# Fitting a nanobody to a fungal YceI-like protein

How does a binder grip a surface that mixes greasy side chains with prolines, glycines and scattered charges? It has to cover the nonpolar parts without stranding polar groups away from water or a partner. That is the problem at this site, formed by a helix, strands and loops of a lipid/polyisoprenoid-binding YceI-like domain-containing protein from the Leotiomyceta fungi.

The target, possibly one domain of a longer protein: MSGFASLQPALTARLTFKPPVVIGNVNRGGQQFIALINEGGSLKSEPGFSPAVDAEFVFGTDHFWVSPDQSYATIDVKAAMKNADGATISYMYNGIIEINEEFGKILMGSPDAKTVDFGLVFTHTGASPLKGLENARFVGTSRFIMEEGKPQVIEMKISKIVKGQ

The starting binder, a 121-residue nanobody: QVQLVESGGGSVQAGGSLRLSCAASGYIDSIWAMAWFRQAPGKGDERVAVISRYFGLTNYADSVKGRFTISQDNAKNTVYLQMNSLKPEDTALYYCASRIWTDYGWLYVNWGQGTQVTVSS

Co-folded model of the target and the binder:
């Protein structure tokens, strides 16, 4: 593979959301929601990635919009995180989710909803005093982890976009 | 603090139709979805249909797909189940439940008392 970028494993994030605030139908079409990110969770470096990150969410929102035909949704997350060494991180991502039958069950709150891979592709730019985060570009894939009797968790596997060979 | 009241049950001949209603009152802002369940003699509970309050997405049990339609009127906080082409095996106690989002995921809470549907040959 010549000339294409490569992916380096970088970070794993885990988070949960409060029930969303409903904006509803908007004049441009579709439905708008704002979900609040719960305090806690995690953002951690993969082995071999620098800088070392071990952070928790302080606050954040997801501006979640569902297309008029409900075939896809867009996400737009902005959050603040606190690293174990006291540094702060501006954690941002956006992406597109295809709304298929399995993801639709999650949106319905169905008891039949199961762990599903979203296959999300998003770019992060984190502002931080930690060198190596702010000017890097990242892409991630996500899954929505569903276990009976436990909080539902979004897990993101985040790769740094690097020069290919 | 959500109360659910079903209505519209009764007796009908096979091939007939009925429309069930489930009216919600109280603190309803937490309701994420509404579901219809049924319990037939000698069978466990079956979830028949679900509608998401905010998205209008629906899901049906295979046994009723194409014959039953779930709908909602959010101005009246009411969910409906239109049952067409009824069969004797649709005979059951039909009841609704609300589903809320919690830190433990989605939970069914606030169950209705139910309304009986009887379908004769």
């Amino acid at each position: 593979m010549s000339g294409f970028a490569s992916l380096q494993p970088a970070l794993t994030a885990r988070l949960t959301f409060k029930p969303p605030v409903v904006i509803g139908n908007v004049n441009r079409g579709g439905q708008q929601f704002i979900a609040l990110i719960n305090e806690g969770g995690s953002l951690k470096s993969e082995p071999g990635f620098s800088p070392a990150v071990d952070a928790e969410f302080v606050f954040g929102t997801d501006h979640f919009w569902v297309s008029p035909d409900q075939s896809y949704a867009t996400i737009d997350v902005k959050a603040a995180m606190k690293n174990a060494d006291g540094a702060t991180i501006s954690y941002m991502y956006n992406g597109i989710i295809e709304i298929n039958e399995e993801f639709g069950k999650i949106l319905m709150g169905s008891p039949d909803a199961k762990t599903v891979d979203f296959g999300l592709v998003f770019t992060h730019t984190g502002a931080s005093p930690l060198k190596g985060l702010e000017n890097a570009r990242f892409v991630g894939t996500s899954r929505f982890i569903m276990e009976e009797g436990k909080p539902q968790v979004i897990e993101m596997k985040i790769s740094k976009i690097v020069k290919g060979q | 603090q959500v109360q659910l009241v079903e209505s519209g049950g009764g007796s009908v001949q096979a091939g007939g139709s009925l429309r069930l209603s489930c009216a919600a009152s109280g603190y309803i802002d937490s309701i994420w979805a509404m579901a219809w369940f049924r319990q037939a003699p000698g069978k466990g509970d079956e979830r028949v249909a679900v509608i998401s309050r905010y998205f209008g997405l629906t899901n049906y049990a295979d046994s009723v797909k194409g014959r039953f339609t779930i709908s909602q009127d959010n101005a009246k906080n009411t969910v409906y189940l239109q049952m067409n082409s009824l069969k004797p095996e649709d005979t059951a106690l039909y009841y609704c439940a609300s589903r809320i989002w919690t830190d433990y995921g989605w939970l069914y809470v606030n169950w209705g008392q139910g309304t009986q549907v009887t379908v004769s040959s």

Residues are numbered sequentially along each chain, not by an antibody scheme. Nothing here is measured: the structures are predicted, and each change in binding reflects a model's assessment of the interface. Every step makes substitutions in the parent, the best binder so far.

Step 1. D103E lengthens an acidic side chain in the binder's CDR3, where the aspartate only grazes target N38 and P151. Predicted binding is essentially unchanged, and the parent stays. The glutamate merely brushes P151, so the extra reach seems to find no useful partner.

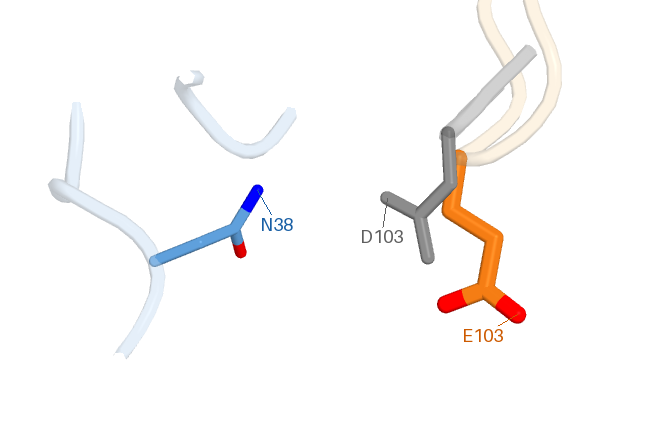
D103E beside target N38, with the old side chain gray, the new one orange and target residues blue, as in all the close-ups. In every panel, a dashed line is a polar contact in that particular model; the description keeps to bonds found in a majority of the models.

Step 2. G105D/Y108W alters CDR3, where G105 lies lightly against target K150, P151 and Q152, and Y108 skims target P111. The modelled interaction gets weaker, and the pair is dropped. The variant cannot be placed reliably. Losing glycine's flexibility or adding a larger ring could each be responsible.

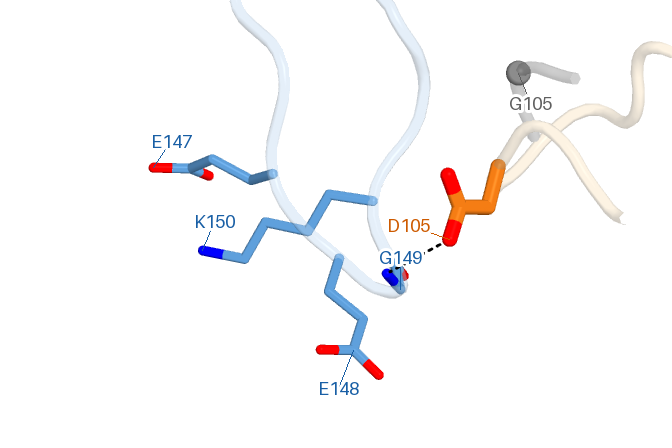
G105D with target E147, E148, G149 and K150.

Step 3. A33L/R99S changes a CDR1 alanine that just reaches target M108 and a CDR3 arginine that rests on target G109 and hydrogen-bonds to its backbone. Predicted binding is reduced, so the parent stands. The new binding geometry is uncertain. Serine is probably too short to replace the arginine's bond, though leucine may also crowd its surroundings.

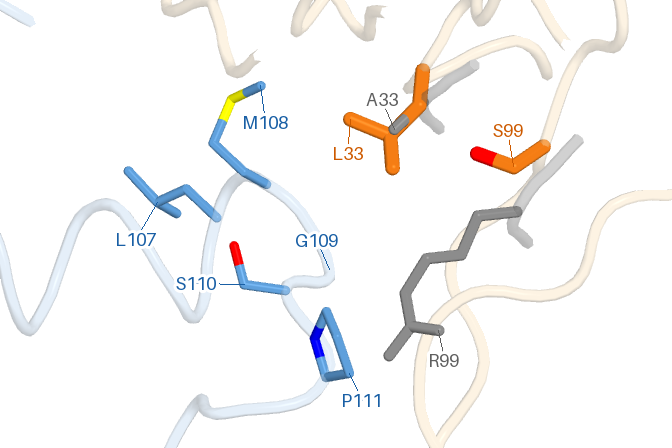
A33L/R99S with the target stretch from L107 to P111.

Step 4. W101F/Y104I trims two CDR3 aromatics. W101 lies across target F17, K18, P19 and P20, while Y104 has only glancing contact with target G149, K150 and P151. Predicted binding is improved, and this becomes the parent. F101 sits against K18, P19 and Q152, and I104 remains peripheral. Elsewhere, binder V50 meets target M108 and binder R99 gains a salt bridge to target E148. Smaller side chains may let the loop settle closer, but neither substitution can be credited alone.

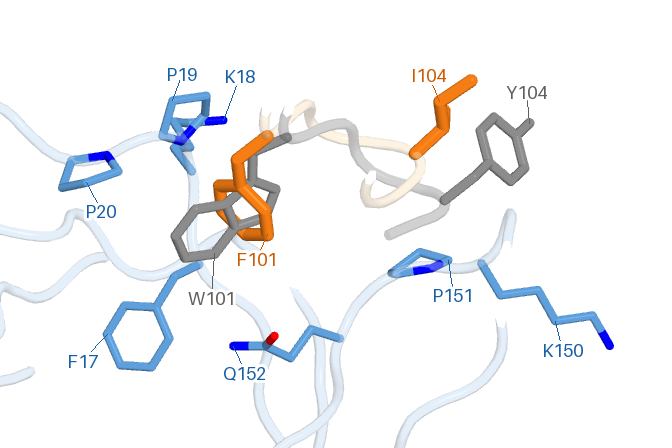
W101F/Y104I with target F17 to P20 and K150 to Q152.

Step 5. F101I/I104V shrinks the same positions, replacing the ring on target K18, P19 and Q152 and the isoleucine near target G149 to P151. The modelled interaction gets much weaker, and the parent is retained. No dependable pose emerges. Since position 104 makes so little contact, the likelier cause is that a branched isoleucine at 101 cannot cover the loop as a flat ring does.

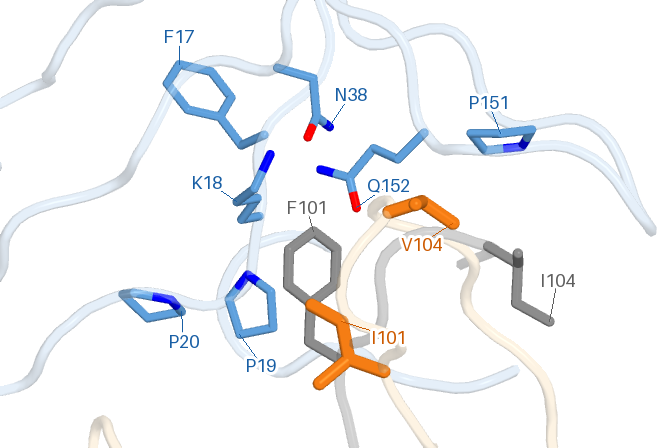
F101I/I104V with target F17 to P20, N38, P151 and Q152.

Step 6. L57S/R99K replaces a CDR2 leucine resting on target helix residues G104 and M108, along with the arginine that engages target G109, P111 and E148. Predicted binding is sharply reduced, and both are discarded. The model is unsure where this variant sits. Lysine keeps the charge but lacks arginine's broad hydrogen-bonding head, and serine gives up nonpolar cover, so either could matter.

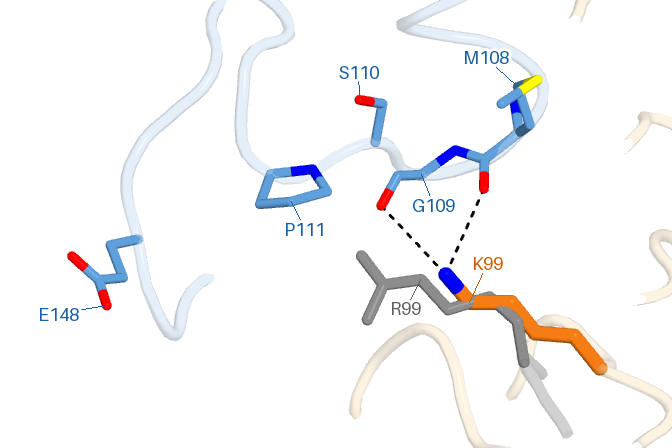
R99K with target M108 to P111 and E148.

Step 7. Y54L/N59S changes CDR2. Y54 leans on target V22 and F33, with a backbone hydrogen bond to target Q31, and N59 touches target M108. The modelled interaction gets stronger, and the pair is carried forward. L54 nestles against V22, G24 and Q31, S59 still meets M108, and binder W32 now reaches V22. A compact leucine may suit these strands better, although the serine could share the credit.

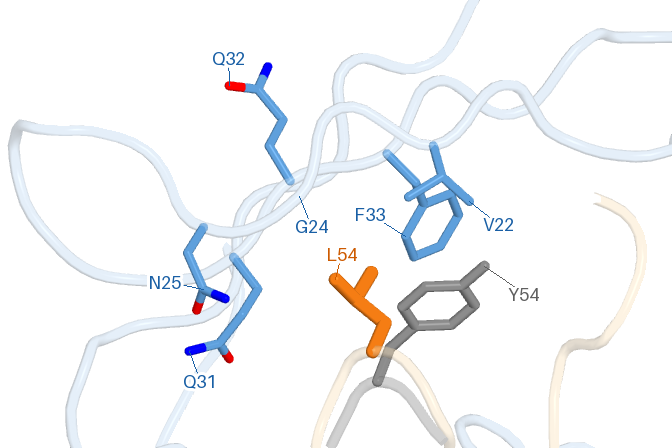
Y54L with target V22, G24, N25 and Q31 to F33.

Step 8. S52R puts a long, charged side chain in place of a CDR2 serine that sits against target M108. Predicted binding is greatly reduced, leaving the parent in place. The complex has no trustworthy arrangement. This lone substitution suggests that the space beside the methionine cannot accommodate arginine's bulk, its charge, or both.

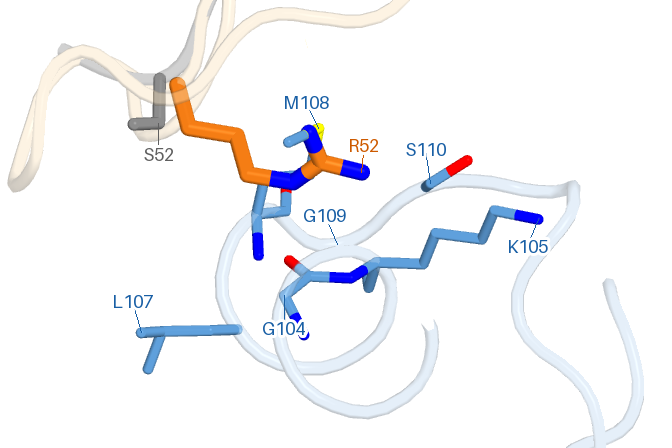
S52R overlaid on the parent's pose, with target G104, K105 and L107 to S110.

Step 9. L57E/R99F swaps out the leucine, now against target L107, and the arginine that contacts target G109, P111 and E148. The modelled interaction gets far weaker, and neither is kept. New contacts cannot be assigned with confidence. Glutamate would bring charge to a greasy patch, while phenylalanine can supply neither the arginine's hydrogen bond nor its salt bridge.

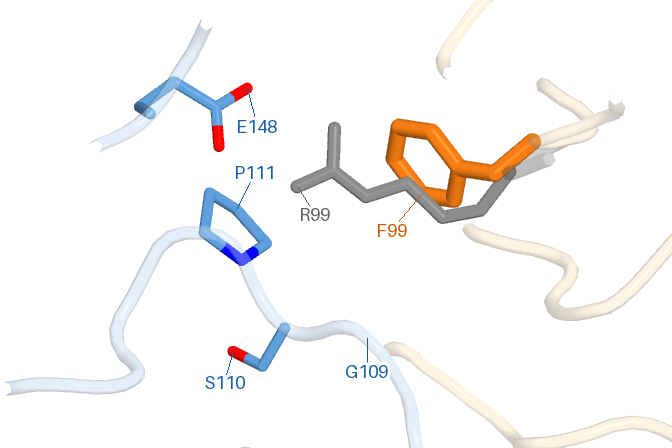
R99F superimposed on the parent's pose, with target G109, S110, P111 and E148.

Step 10. S59D/Y108D introduces acids where the binder's serine meets target M108 and its tyrosine now rests on target P111. Predicted binding is about the same, and the parent stays. D59 touches target K105 and M108 and hydrogen-bonds to S110, but lies near the like charge of target D112. Binder D108 has no lasting contact, and the salt bridge from binder R99 to target E148 disappears. Gains and losses plausibly cancel.

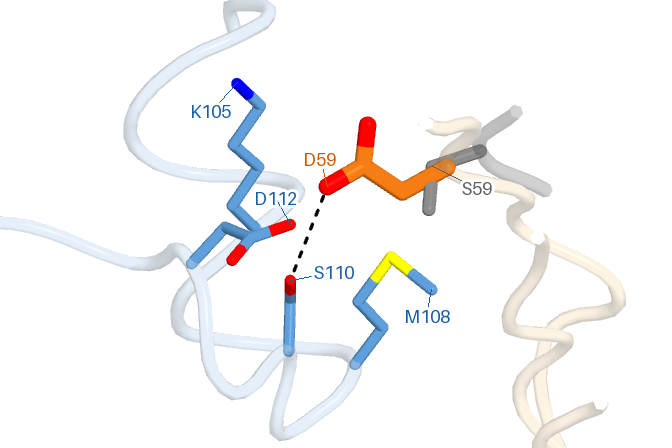
S59D with target K105, M108, S110 and D112.

Step 11. D103E returns in the current parent, where the aspartate only brushes target P151. Predicted binding is improved, and the glutamate is adopted. E103 now lies against target K18, a suitable neighbor for an acid, though no salt bridge is seen. The same substitution was neutral in step 1, so the intervening changes, perhaps those nearby in CDR3, appear to make its extra length useful.

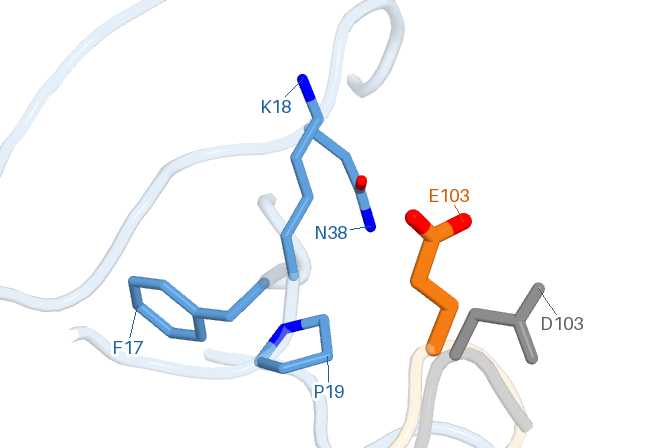
D103E with target F17, K18, P19 and N38.

Step 12. V50A/T58V changes two CDR2 residues near target M108, which the valine presses against and the threonine hardly reaches. The modelled interaction gets stronger, giving a new parent. Both A50 and V58 touch the methionine only lightly, so the contacts do not explain the gain.

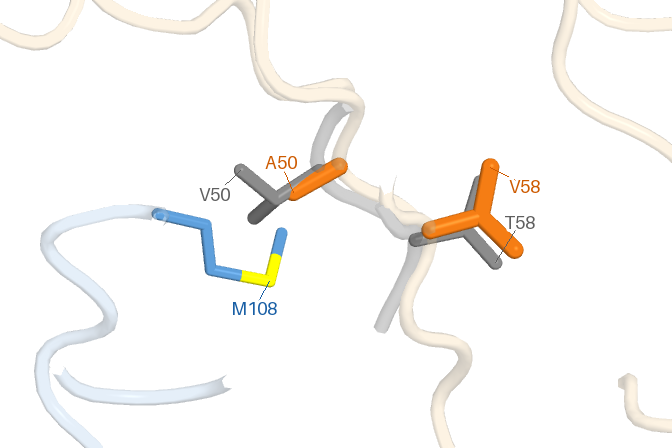
V50A/T58V with target M108.

Step 13. F55D replaces a CDR2 ring that nestles among target Q31, F33, V66 and L107, at a position whose backbone hydrogen-bonds to target Q70. Predicted binding is much reduced, and the parent is kept. The model finds no convincing placement. Aspartate would leave this largely hydrophobic patch unfilled and put a charge where it is costly to bury.

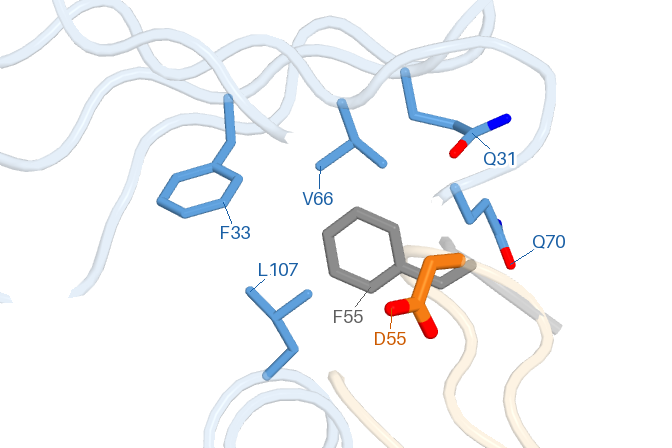
F55D laid over the parent's pose, with target Q31, F33, V66, Q70 and L107.

Step 14. W32F/W106T replaces two tryptophans. In CDR1, W32 contacts target P20, V22, F33 and M108 and hydrogen-bonds to the backbone of target L107. In CDR3, W106 covers target G109 and hydrogen-bonds to target Q152. The modelled interaction gets much weaker, so both tryptophans stay. The resulting pose is unreliable. Each substitution sacrifices surface and an indole NH, and their effects cannot be separated.

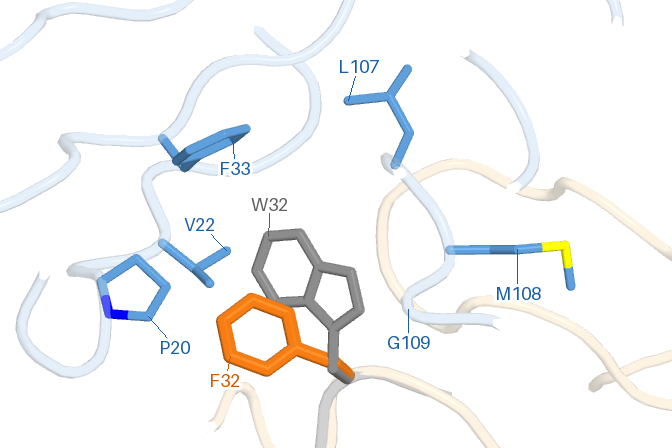
W32F overlaid on the parent's pose, with target P20, V22, F33 and L107 to G109.

Step 15. L57A/R99N shortens the leucine on target G104 and L107 and the arginine bonded to target G109 and E148. Predicted binding is heavily reduced, and the pair is set aside. Again the docking is uncertain. Alanine covers less of the helix, and asparagine has neither arginine's reach nor its charge, so both are plausible causes.

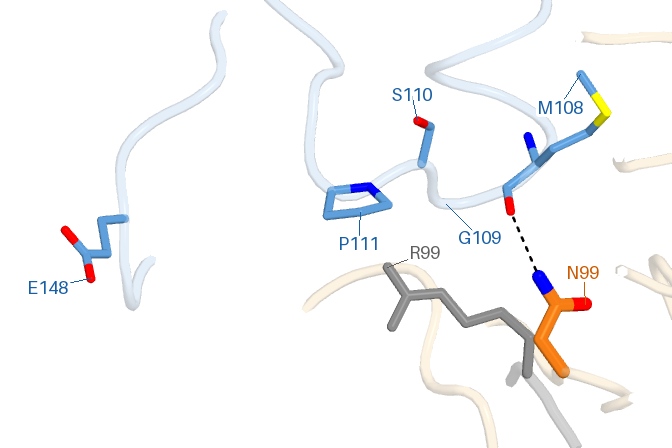
R99N with target M108 to P111 and E148.

Step 16. E103M/Y108F removes polar groups from the CDR3 glutamate against target K18 and the tyrosine on target P111. The modelled interaction gets far weaker, and the parent holds. There is no firm pose to inspect. Losing the acid beside the lysine is a reasonable suspect, since the tyrosine was replaced without net cost in step 10, but the missing hydroxyl cannot be ruled out.

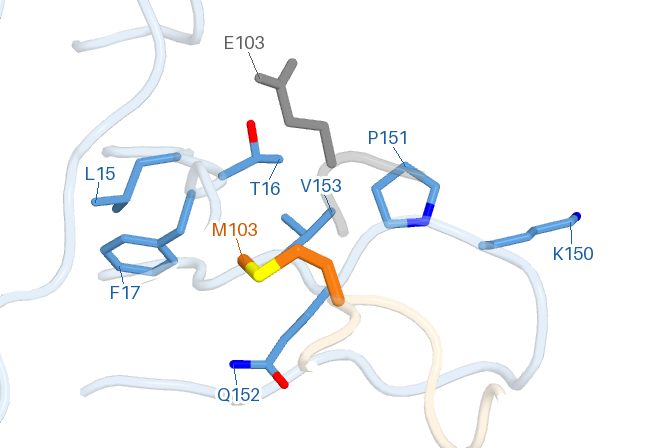
E103M superimposed on the parent's pose, with target L15 to F17 and K150 to V153.

Step 17. G105P changes a CDR3 glycine that skims target K150 and P151. Predicted binding is sharply reduced, and the glycine remains. The variant has no well-defined placement. With so little direct contact to lose, the likely cause is loop shape: glycine allows backbone angles that other residues resist, which would also fit step 2.

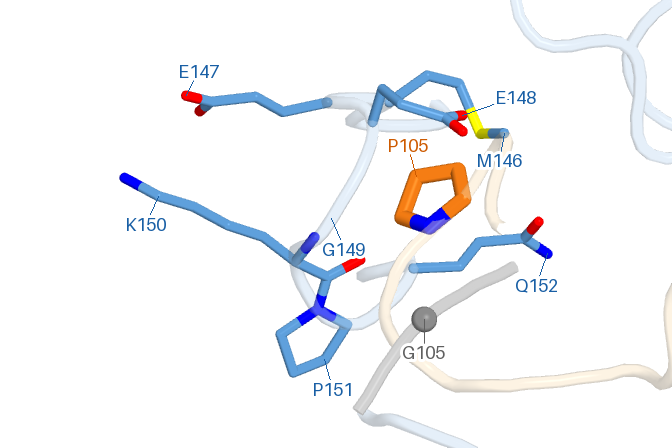
G105P laid over the parent's pose, with the target stretch from M146 to Q152.

The best design is the one from step 12, carrying V50A/Y54L/T58V/N59S/W101F/D103E/Y104I. Its predicted binding is far better than the starting binder's, and its interface is modelled with confidence.

Its sequence: QVQLVESGGGSVQAGGSLRLSCAASGYIDSIWAMAWFRQAPGKGDERVAAISRLFGLVSYADSVKGRFTISQDNAKNTVYLQMNSLKPEDTALYYCASRIFTEIGWLYVNWGQGTQVTVSS

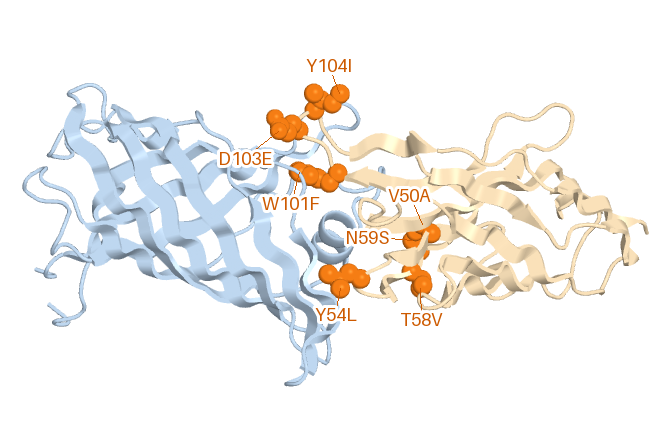
The final complex, with the target pale blue, the binder pale orange and side chains that differ from the start as orange spheres.

Against this target, the predictions favor a hydrophobic center. Binder W32, L54, F55 and L57 together cover target V22, F33, V66 and L107, with a large ring at 55 best supported by a lone substitution. Small residues at binder 50, 52 and 59 sit around target M108. In CDR3, the favored arrangement has an aromatic at 101 over target F17 to P20, a glutamate at 103 beside target K18, glycine at 105, and W106 on target G109 and Q152.

Arginines provide the charged anchors. Binder R99 links the target's G109 backbone and E148, while framework R47, never varied, pairs with target D112. Every variant lacking R99 has reduced predicted binding, though each carries a second substitution, and the evidence for W32, L57 and W106 is similarly shared. The predictions argue against a bulky charged residue at binder 52, an acid at 55, proline at 105, and trading long hydrogen-bonding side chains for ones that cannot reach the target's backbone.